Biochemist: Which surface of the target does this antibody Fv cover?

Structural biologist: A helical face and neighbouring loop of ClpS, the ATP-dependent Clp protease adaptor, from Saprospiraceae. All structures and binding outcomes here come from computation, not measurement.

Biochemist: The target sequence is: MSTFSFSSYESEEVLLDETTTIDQQELIVYNDDHNTFEWVINCFVDVLRHTQEQAEQLSYMIHFTGKASVKIGSYIMLKPFKEALTDKGLSVVIS

The starting binder is: VH: EVQLVQSGAEVKKPGASVKVSCKASGYVSTNDDMHWVRQAPGQGLEWMGRINIGNGNTNYAQKFQGRVTMTRDTSISTAYMELSRLRSDDTAVYYCARKLLDYWGQGTLVTVSS VL: QSVLTQPPSVSEAPRQRVTISCSGSSSIFGRYSIHWYQQLPGKAPKLLIYYYNNRLAGVSDRFSGSKSGTSASLAISGLQSEDEADYYCAALQSSGSEVVFGGGTKLTVL

Predicted structure:
């Protein structure tokens, strides 16, 4: 099935068999030098409505790995969260 | 990379004081705590306290209240721990460690003997 | 007496699995998070597991952590002689102001 996929017909053969999440983007927070651990946790609870435990786990992950995805969704859904977290001083992107 | 380099080994007499330094390089943050942890020969790890590098606020373990002072000099990225009125049971390796104890200094042996 | 209790020693044969426990009060487990450290002879402690069950980058997948109630556990599978070390759990507040160490566990690989 693989070798003739480059034919000029762009048929949608078997696209349904390889499921991907369309519209799923990630709200990614990067580690920074300026925010306290507690501030970041409170931002996730207040803005993203994470439980205390979820916010703690994500904050540790950001610290130790440099970044974490903190929410998944469409760009339209994520944009207000990105803006709110950015306003609170966090380094946030949608990708 | 973050590195924590401590001052060299010291030999002290009972009643004296010791001041151990811990210089950070590779990464400087005003929101980090620096912890001090000691380990007597053959014994476990014992938390002594911490200092916030940005504002200088300290929190000391009750056992060391009144004998320990933690300071920092942000212009040279260095934290200090001073322990006074030394006794022989203060003989230990003294470590500095970054706020979540993810990076540790190499340790400073302080020997207190008469 | 440590606020966090660990067995003083554990031993197991090569290639087998060992579990090291760390237990404490409900107040410790309700306000602090548990992290695991390996200390090889003559070396500074090294972080292995952060926040109960997350391996630090570069740590072998033979190491794993878990939590149940007021107890946390470090498991080491496929034991090797290089795993002989002291292992500490530490309880850290998210505020960063306090640290409590367990008493430590000496692991011997027979």
């Amino acid at each position: 099935m693989s070798t003739f996929s480059f034919s000029s017909y762009e048929s949608e053969e078997v696209l349904l068999d390889e499921t991907t999440t369309i519209d799923q983007q990630e709200l990614i927070v990067y580690n920074d030098d300026h925010n306290t651990f507690e501030w970041v946790i409170n931002c996730f609870v207040d803005v993203l409505r994470h439980t205390q435990e979820q916010a703690e786990q994500l904050s540790y992950m950001i610290h130790f790995t440099g970044k974490a995805s903190v929410k998944i969704g469409s760009y339209i859904m994520l944009k207000p969260f990105k803006e709110a977290l950015t306003d609170k001083g966090l380094s946030v992107v949608i990708s | 990379e973050v590195q924590l380099v401590q001052s060299g080994a010291e030999v002290k007499k009972p009643g004296a004081s010791v001041k151990v330094s811990c210089k950070a390089s590779g990464y400087v943050s005003t929101n980090d705590d620096m912890h001090w942890v000691r380990q007597a020969p053959g014994q476990g790890l014992e938390w002594m306290g911490r200092i916030n590098i940005g504002n200088g606020n300290t929190n000391y373990a009750q056992k060391f209240q009144g004998r320990v002072t933690m300071t920092r000099d942000t212009s040279i990225s260095t934290a200090y721990m001073e322990l006074s009125r030394l006794r022989s049971d203060d003989t230990a390796v003294y470590y500095c460690a970054r706020k979540l104890l993810d990076y540790w200094g190499q340790g400073t042996l302080v020997t207190v003997s008469s | 007496q440590s606020v966090l209790t660990q067995p003083p020693s554990v031993s197991e044969a090569p290639r087998q699995r060992v579990t090291i426990s760390c237990s404490g009060s409900s107040s410790i487990f309700g306000r602090y998070s548990i992290h695991w450290y390996q200390q090889l002879p003559g070396k500074a402690p090294k972080l292995l597991i952060y926040y109960y069950n997350n391996r630090l980058a570069g740590v072998s997948d033979r190491f794993s952590g878990s939590k149940s109630g007021t107890s946390a556990s470090l498991a080491i599978s496929g034991l090797q002689s290089e795993d002989e070390a002291d292992y500490y759990c530490a309880a850290l507040q998210s505020s960063g102001s306090e640290v409590v160490f367990g008493g430590g566990t000496k692991l011997t690989v027979l």

Where do they meet?

Structural biologist: Numbering runs sequentially along each chain; binder residues carry HC or LC, and unprefixed residues are the target's. HC CDR1 meets the loop at D33 and H34. HC CDR3 lies against F37, Y60, H63 and F64, while the LC covers the helix from E53 to F64.

Biochemist: Suppose we introduce HC N55D. What happens to binding?

Structural biologist: Probably little, by the prediction. Neither amide nor acid at this CDR2 position keeps contact with the target. The parent sequence, meaning the best design so far, stays.

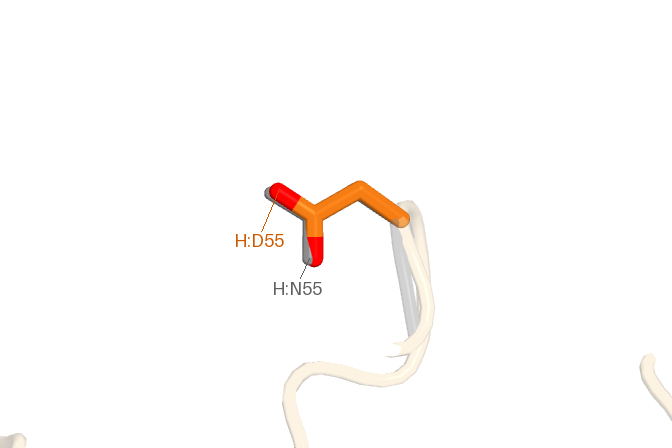
HC N55D, with no target residue near enough to draw; close-ups show old side chains gray, new ones orange and target residues blue. Dashes in these pictures mark polar contacts in a single prediction; the discussion ignores those that don't recur across predictions.

Biochemist: Can HC V28T, N52Y, N57D and D102E together be regarded as beneficial?

Structural biologist: No, they are predicted to be inconsequential, and are dropped. HC E102 preserves the aspartate's hydrogen bond to H63 and contact with F64, adding packing against H63. HC 28 still only grazes D33, and both CDR2 positions remain unengaged.

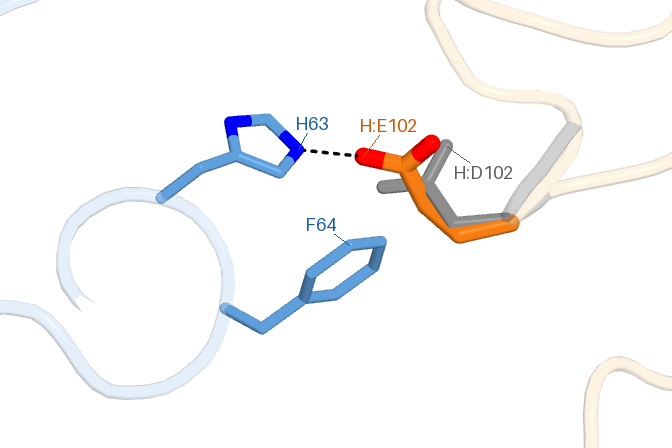
HC D102E with target H63 and F64.

Biochemist: Tell me whether HC N52Y alone affects binding.

Structural biologist: It doesn't appear to in the model. The larger side chain just brushes T36, while HC S29 loses its hydrogen bond to the D33 backbone. The parent sequence stands.

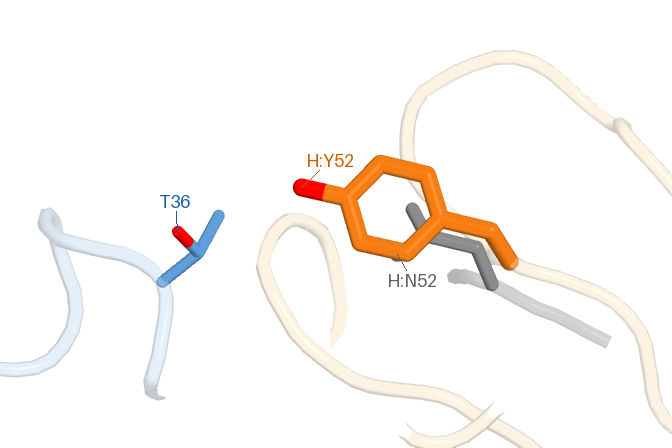
HC N52Y with target T36.

Biochemist: Does combining HC N52Y, HC L100F and LC Y50W make a better binder?

Structural biologist: Yes, a better one as predicted, and this becomes the parent sequence. In CDR3, HC F100 retains the leucine's contacts with F37, Y60 and H63, though here not F64. In the framework, LC W50 keeps Y60 and F64 and also reaches M61. HC Y52 makes no lasting contact. Larger aromatics plausibly cover this hydrophobic patch better, despite LC Y51 losing its hydrogen bond to E56, but neither is tested alone.

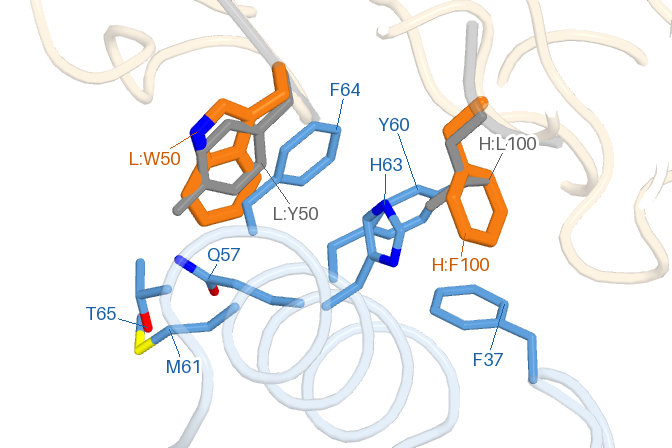
HC L100F and LC Y50W with target F37, Q57, Y60, M61, H63, F64 and T65.

Biochemist: What would happen with LC L92Y?

Structural biologist: Binding is predicted to weaken, so it is dropped. Either side chain at this CDR3 position only skims Y60. HC N31 loses a hydrogen bond to the N35 backbone, but the local contacts don't explain why.

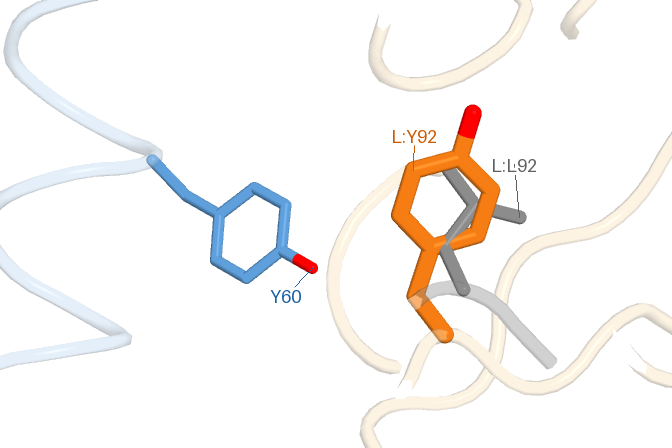
LC L92Y with target Y60.

Biochemist: Is LC E98D beneficial?

Structural biologist: Yes, in the prediction, and it is carried forward. Neither acid at this CDR3 position holds a target contact, so the contacts leave the gain unexplained.

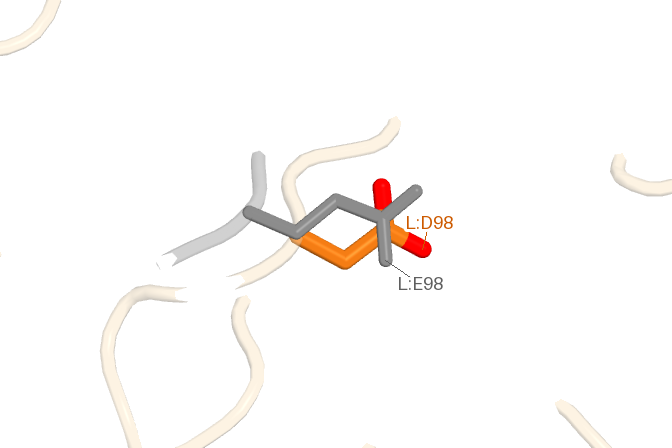
LC E98D, with no target residue near enough to draw.

Biochemist: Does LC L92F affect binding?

Structural biologist: It seems to: predicted binding weakens sharply, and the leucine stays. Like tyrosine, phenylalanine hardly meets Y60, and the bond from HC N31 to N35 again disappears. Extra bulk may shift the fit in this parent sequence.

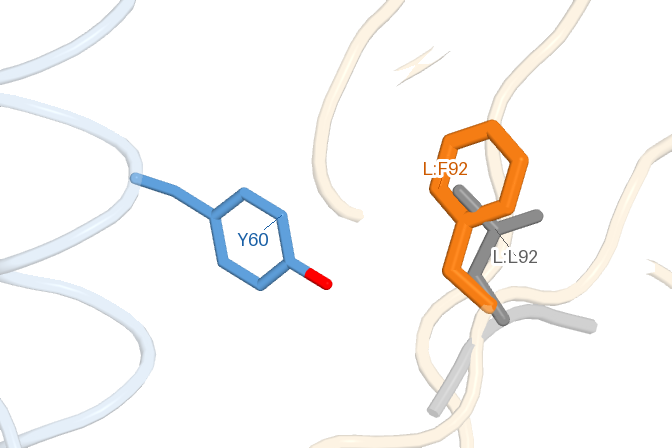
LC L92F with target Y60.

Biochemist: Is the variant with only HC D102E a better binder than the parent sequence?

Structural biologist: Yes, it is predicted to be, and it takes over. Both acids hydrogen-bond to H63 and rest against F64. Across the interface, HC Y27 gains a hydrogen bond to D33, and packing there passes from HC V28 and N31 to HC Y27 and S29. The longer side chain may let the Fv settle differently, though it brought no net gain in the earlier combination.

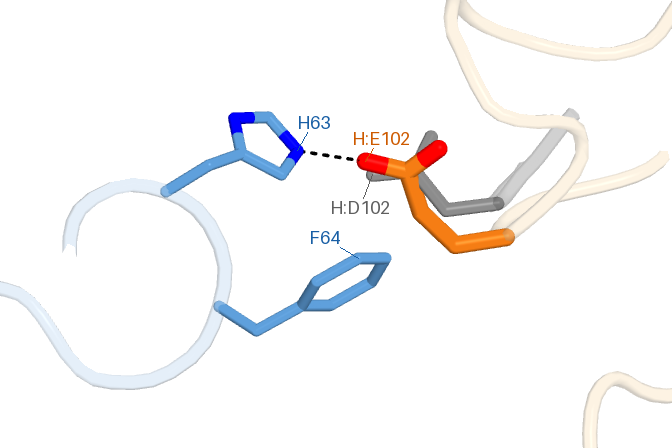
HC D102E with target H63 and F64.

Biochemist: Suppose we make HC N31A, HC K99S and LC S94L.

Structural biologist: Predicted binding falls steeply, with no reliable docking, so the variant is discarded. In the parent sequence, HC N31 bonds to the N35 backbone, HC K99 lies against H63 and LC S94 against F37. Alanine cannot make that side-chain bond, serine has less reach than lysine, and leucine could crowd F37; any might contribute.

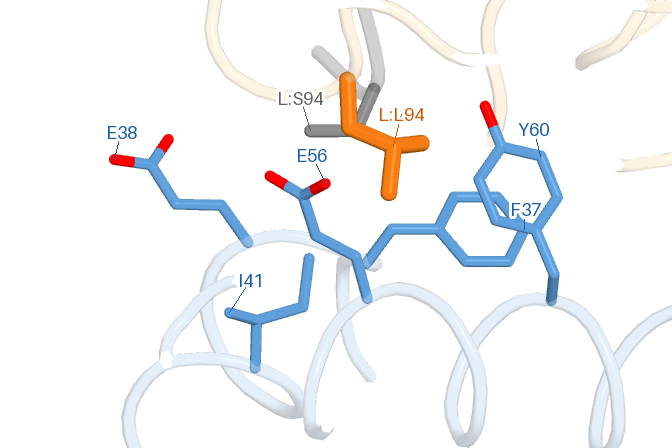
LC S94L with target F37, E38, I41, E56 and Y60.

Biochemist: Can HC N55D be considered beneficial in the present parent sequence?

Structural biologist: No, it is again inconsequential in the model and isn't kept. The added charge still has no steady partner on the target.

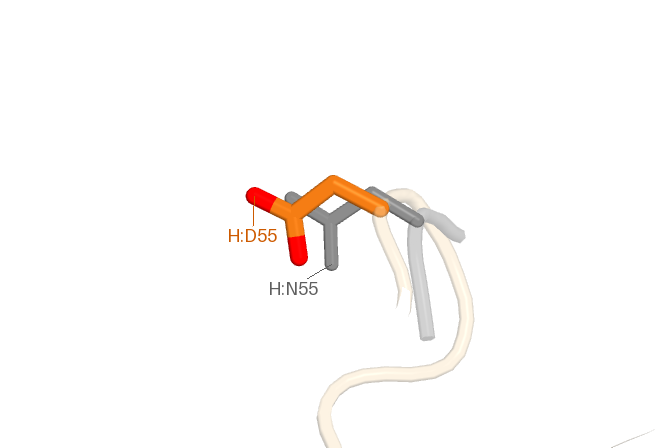
HC N55D, with no target residue near enough to draw.

Biochemist: Tell me whether HC E102Y with LC H35L, Y51R and S94Y affects binding.

Structural biologist: It seems to: predicted binding is far weaker, and the variant is rejected. The model cannot place it convincingly. It replaces the acid bonded to H63, the histidine against Y60, the serine against F37, and the tyrosine spanning E53, E56, Q57 and Y60. With so much disturbed, no single cause emerges.

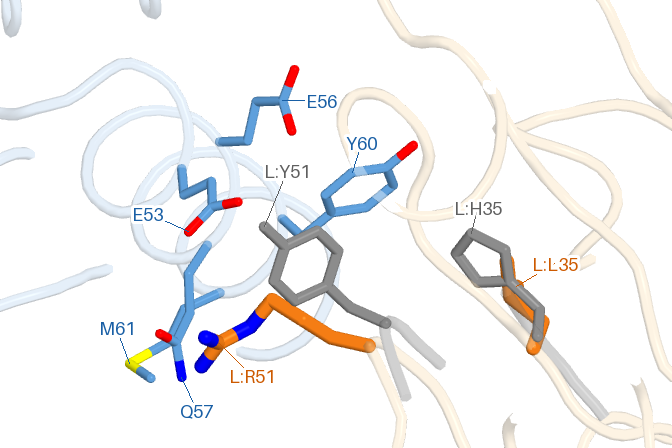
LC Y51R and H35L, laid onto the parent's pose, with target E53, E56, Q57, Y60 and M61.

Biochemist: Would HC Y27K, N31T and K99I with LC Y51N bind better than the parent sequence?

Structural biologist: No, the prediction is much poorer, again without a trustworthy pose, so none is kept. The original residues contact D33, N35, H63 and the helix from E53 to Y60, respectively. Altering the hold on loop and helix together probably costs too much.

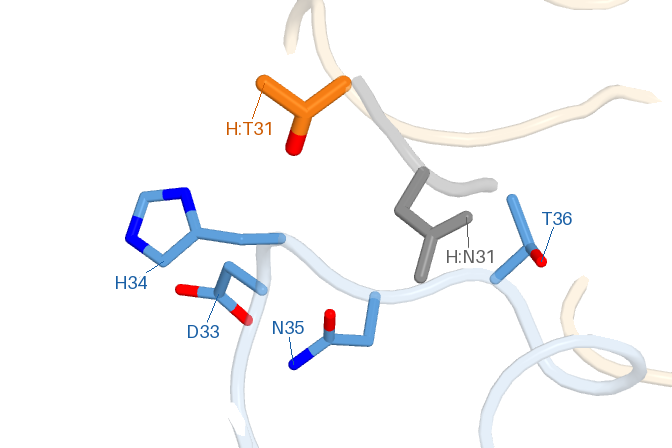
HC N31T, laid onto the parent's pose, with target D33, H34, N35 and T36.

Biochemist: What would LC L92F do now that HC E102 is present?

Structural biologist: Probably very little, the model says, and it isn't adopted. The ring still just grazes Y60; LC S33 gains packing there, while LC S95 loses contact with E38. The earlier penalty therefore seems dependent on context.

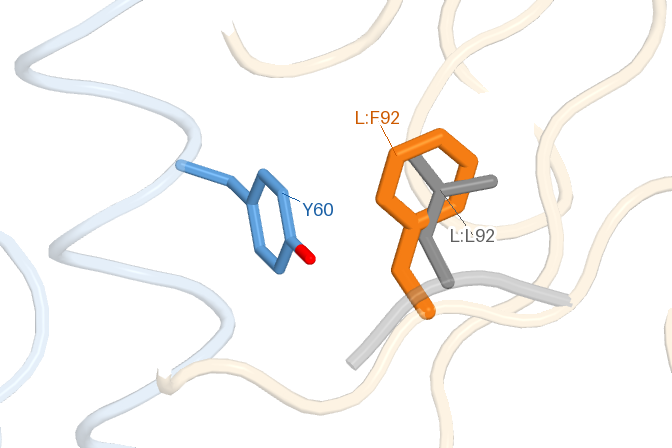
LC L92F with target Y60.

Biochemist: Can HC F100L with LC F29N, W50Y and D98Y be regarded as beneficial?

Structural biologist: No, it is predicted to be detrimental, and the parent sequence stays. HC L100 touches the same residues as the phenylalanine, but LC Y50 no longer reaches M61. LC 29 and 98 are unengaged before and after. That fits a preference for the larger aromatics, although LC 98 has already mattered without making contact.

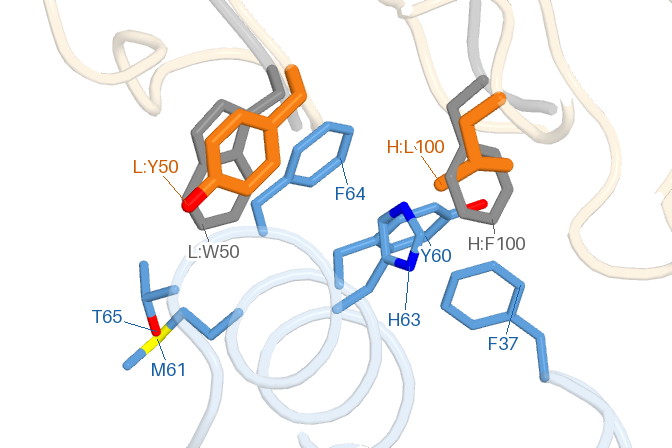
HC F100L and LC W50Y with target F37, Y60, M61, H63, F64 and T65.

Biochemist: Does LC Y51T affect binding?

Structural biologist: Yes, computed binding weakens greatly, so the tyrosine stays. From CDR2, its ring lies along E56, Q57 and Y60, and it hydrogen-bonds to the E53 backbone. Threonine retains only Y60, and LC S33 loses its hydrogen bond to Y60 too. Threonine has a hydroxyl, but apparently lacks the reach and flat surface.

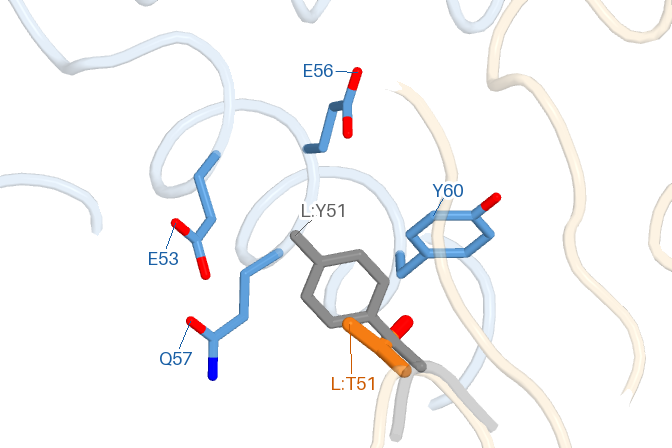
LC Y51T with target E53, E56, Q57 and Y60.

Biochemist: Is HC Y27L with LC S33R, Y51H and L56Y a better binder?

Structural biologist: No, a far poorer one in the prediction, and it is set aside. LC R33 trades a hydrogen bond to Y60 for packing there and a salt bridge with E56, and LC Y56 still meets F64. But HC L27 lets go of D33, and LC H51 loses E53 and E56. The salt bridge apparently cannot compensate.

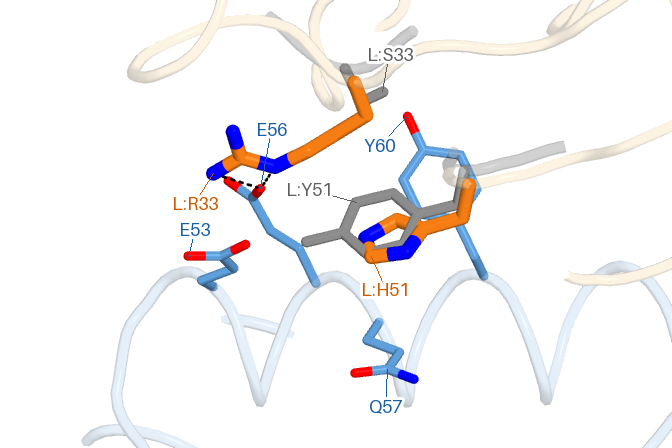
LC Y51H and S33R with target E53, E56, Q57 and Y60.

Biochemist: Suppose we introduce HC V28T with LC Y32F, L92F and G96L.

Structural biologist: Binding would likely improve, by the model, and this becomes the parent sequence. HC 28 and LC 32 make no steady contact either way, LC F92 still skims Y60, and LC L96 newly brushes F37. Elsewhere, HC Y52 settles against T36, HC N31 replaces HC Y27 against D33, and LC S33 swaps its hydrogen bond to Y60 for packing. The gain may be indirect, and no one change can be credited.

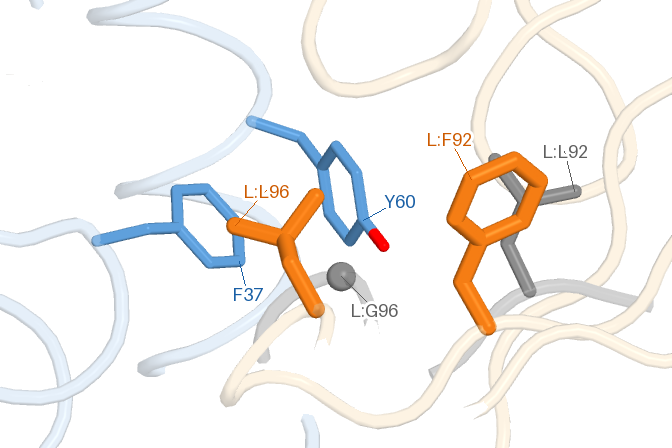
LC L92F and G96L with target F37 and Y60.

Biochemist: Are HC N31Y with LC Y51F and L56K beneficial?

Structural biologist: No, they are predicted to be strongly detrimental, and are dropped. HC Y31 lies along D33, H34 and N35 but forfeits the backbone hydrogen bond. LC F51, lacking the hydroxyl, loses the E53 bond and contact with E56. LC K56 gives up the leucine's hydrophobic contact with F64. A new salt bridge from LC K67 to E53 seems insufficient to offset these losses.

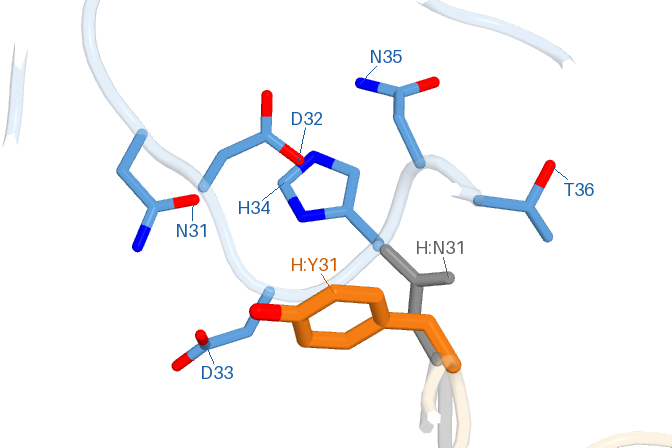
HC N31Y with target N31, D32, D33, H34, N35 and T36.

Biochemist: Which design is best overall?

Structural biologist: The one carrying HC V28T, N52Y, L100F and D102E with LC Y32F, Y50W, L92F, G96L and E98D. It has a confidently modelled interface and is predicted to bind far better than the start.

Its sequence is: VH: EVQLVQSGAEVKKPGASVKVSCKASGYTSTNDDMHWVRQAPGQGLEWMGRIYIGNGNTNYAQKFQGRVTMTRDTSISTAYMELSRLRSDDTAVYYCARKFLEYWGQGTLVTVSS VL: QSVLTQPPSVSEAPRQRVTISCSGSSSIFGRFSIHWYQQLPGKAPKLLIWYYNNRLAGVSDRFSGSKSGTSASLAISGLQSEDEADYYCAAFQSSLSDVVFGGGTKLTVL

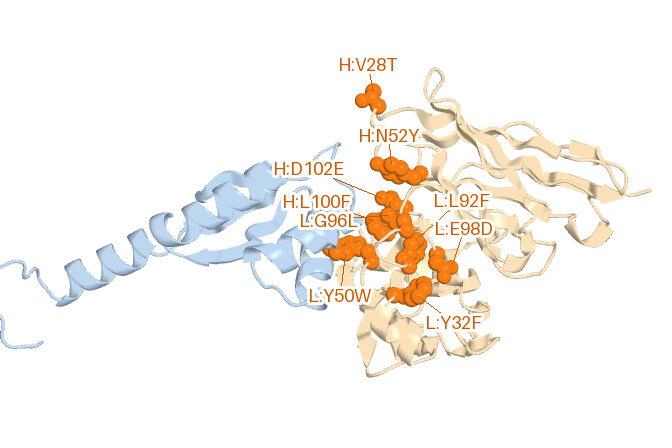
The final complex, with the target pale blue, the binder pale orange and side chains that differ from the start as orange spheres.

Biochemist: So what does this target want from a binder?

Structural biologist: The predictions favor hydrophobic cover over F37, Y60, M61 and F64: aromatic HC F100 and LC W50, supported by LC L47 and L56 against F64 and LC H35 against Y60. Around that patch, they favor well-placed hydrogen bonds: glutamate at HC 102 for H63, tyrosine at LC 51 for the E53 backbone, and small polar HC S29 and N31 for the loop backbone.

Avoid replacing LC Y51: every variant that does so fares far worse, though only threonine is tested alone. Replacements of HC N31 or K99 also accompany large predicted losses, always alongside other changes. New salt bridges to E53 or E56 don't rescue variants that lose existing contacts, and bulk at LC 92 needs checking in each new context.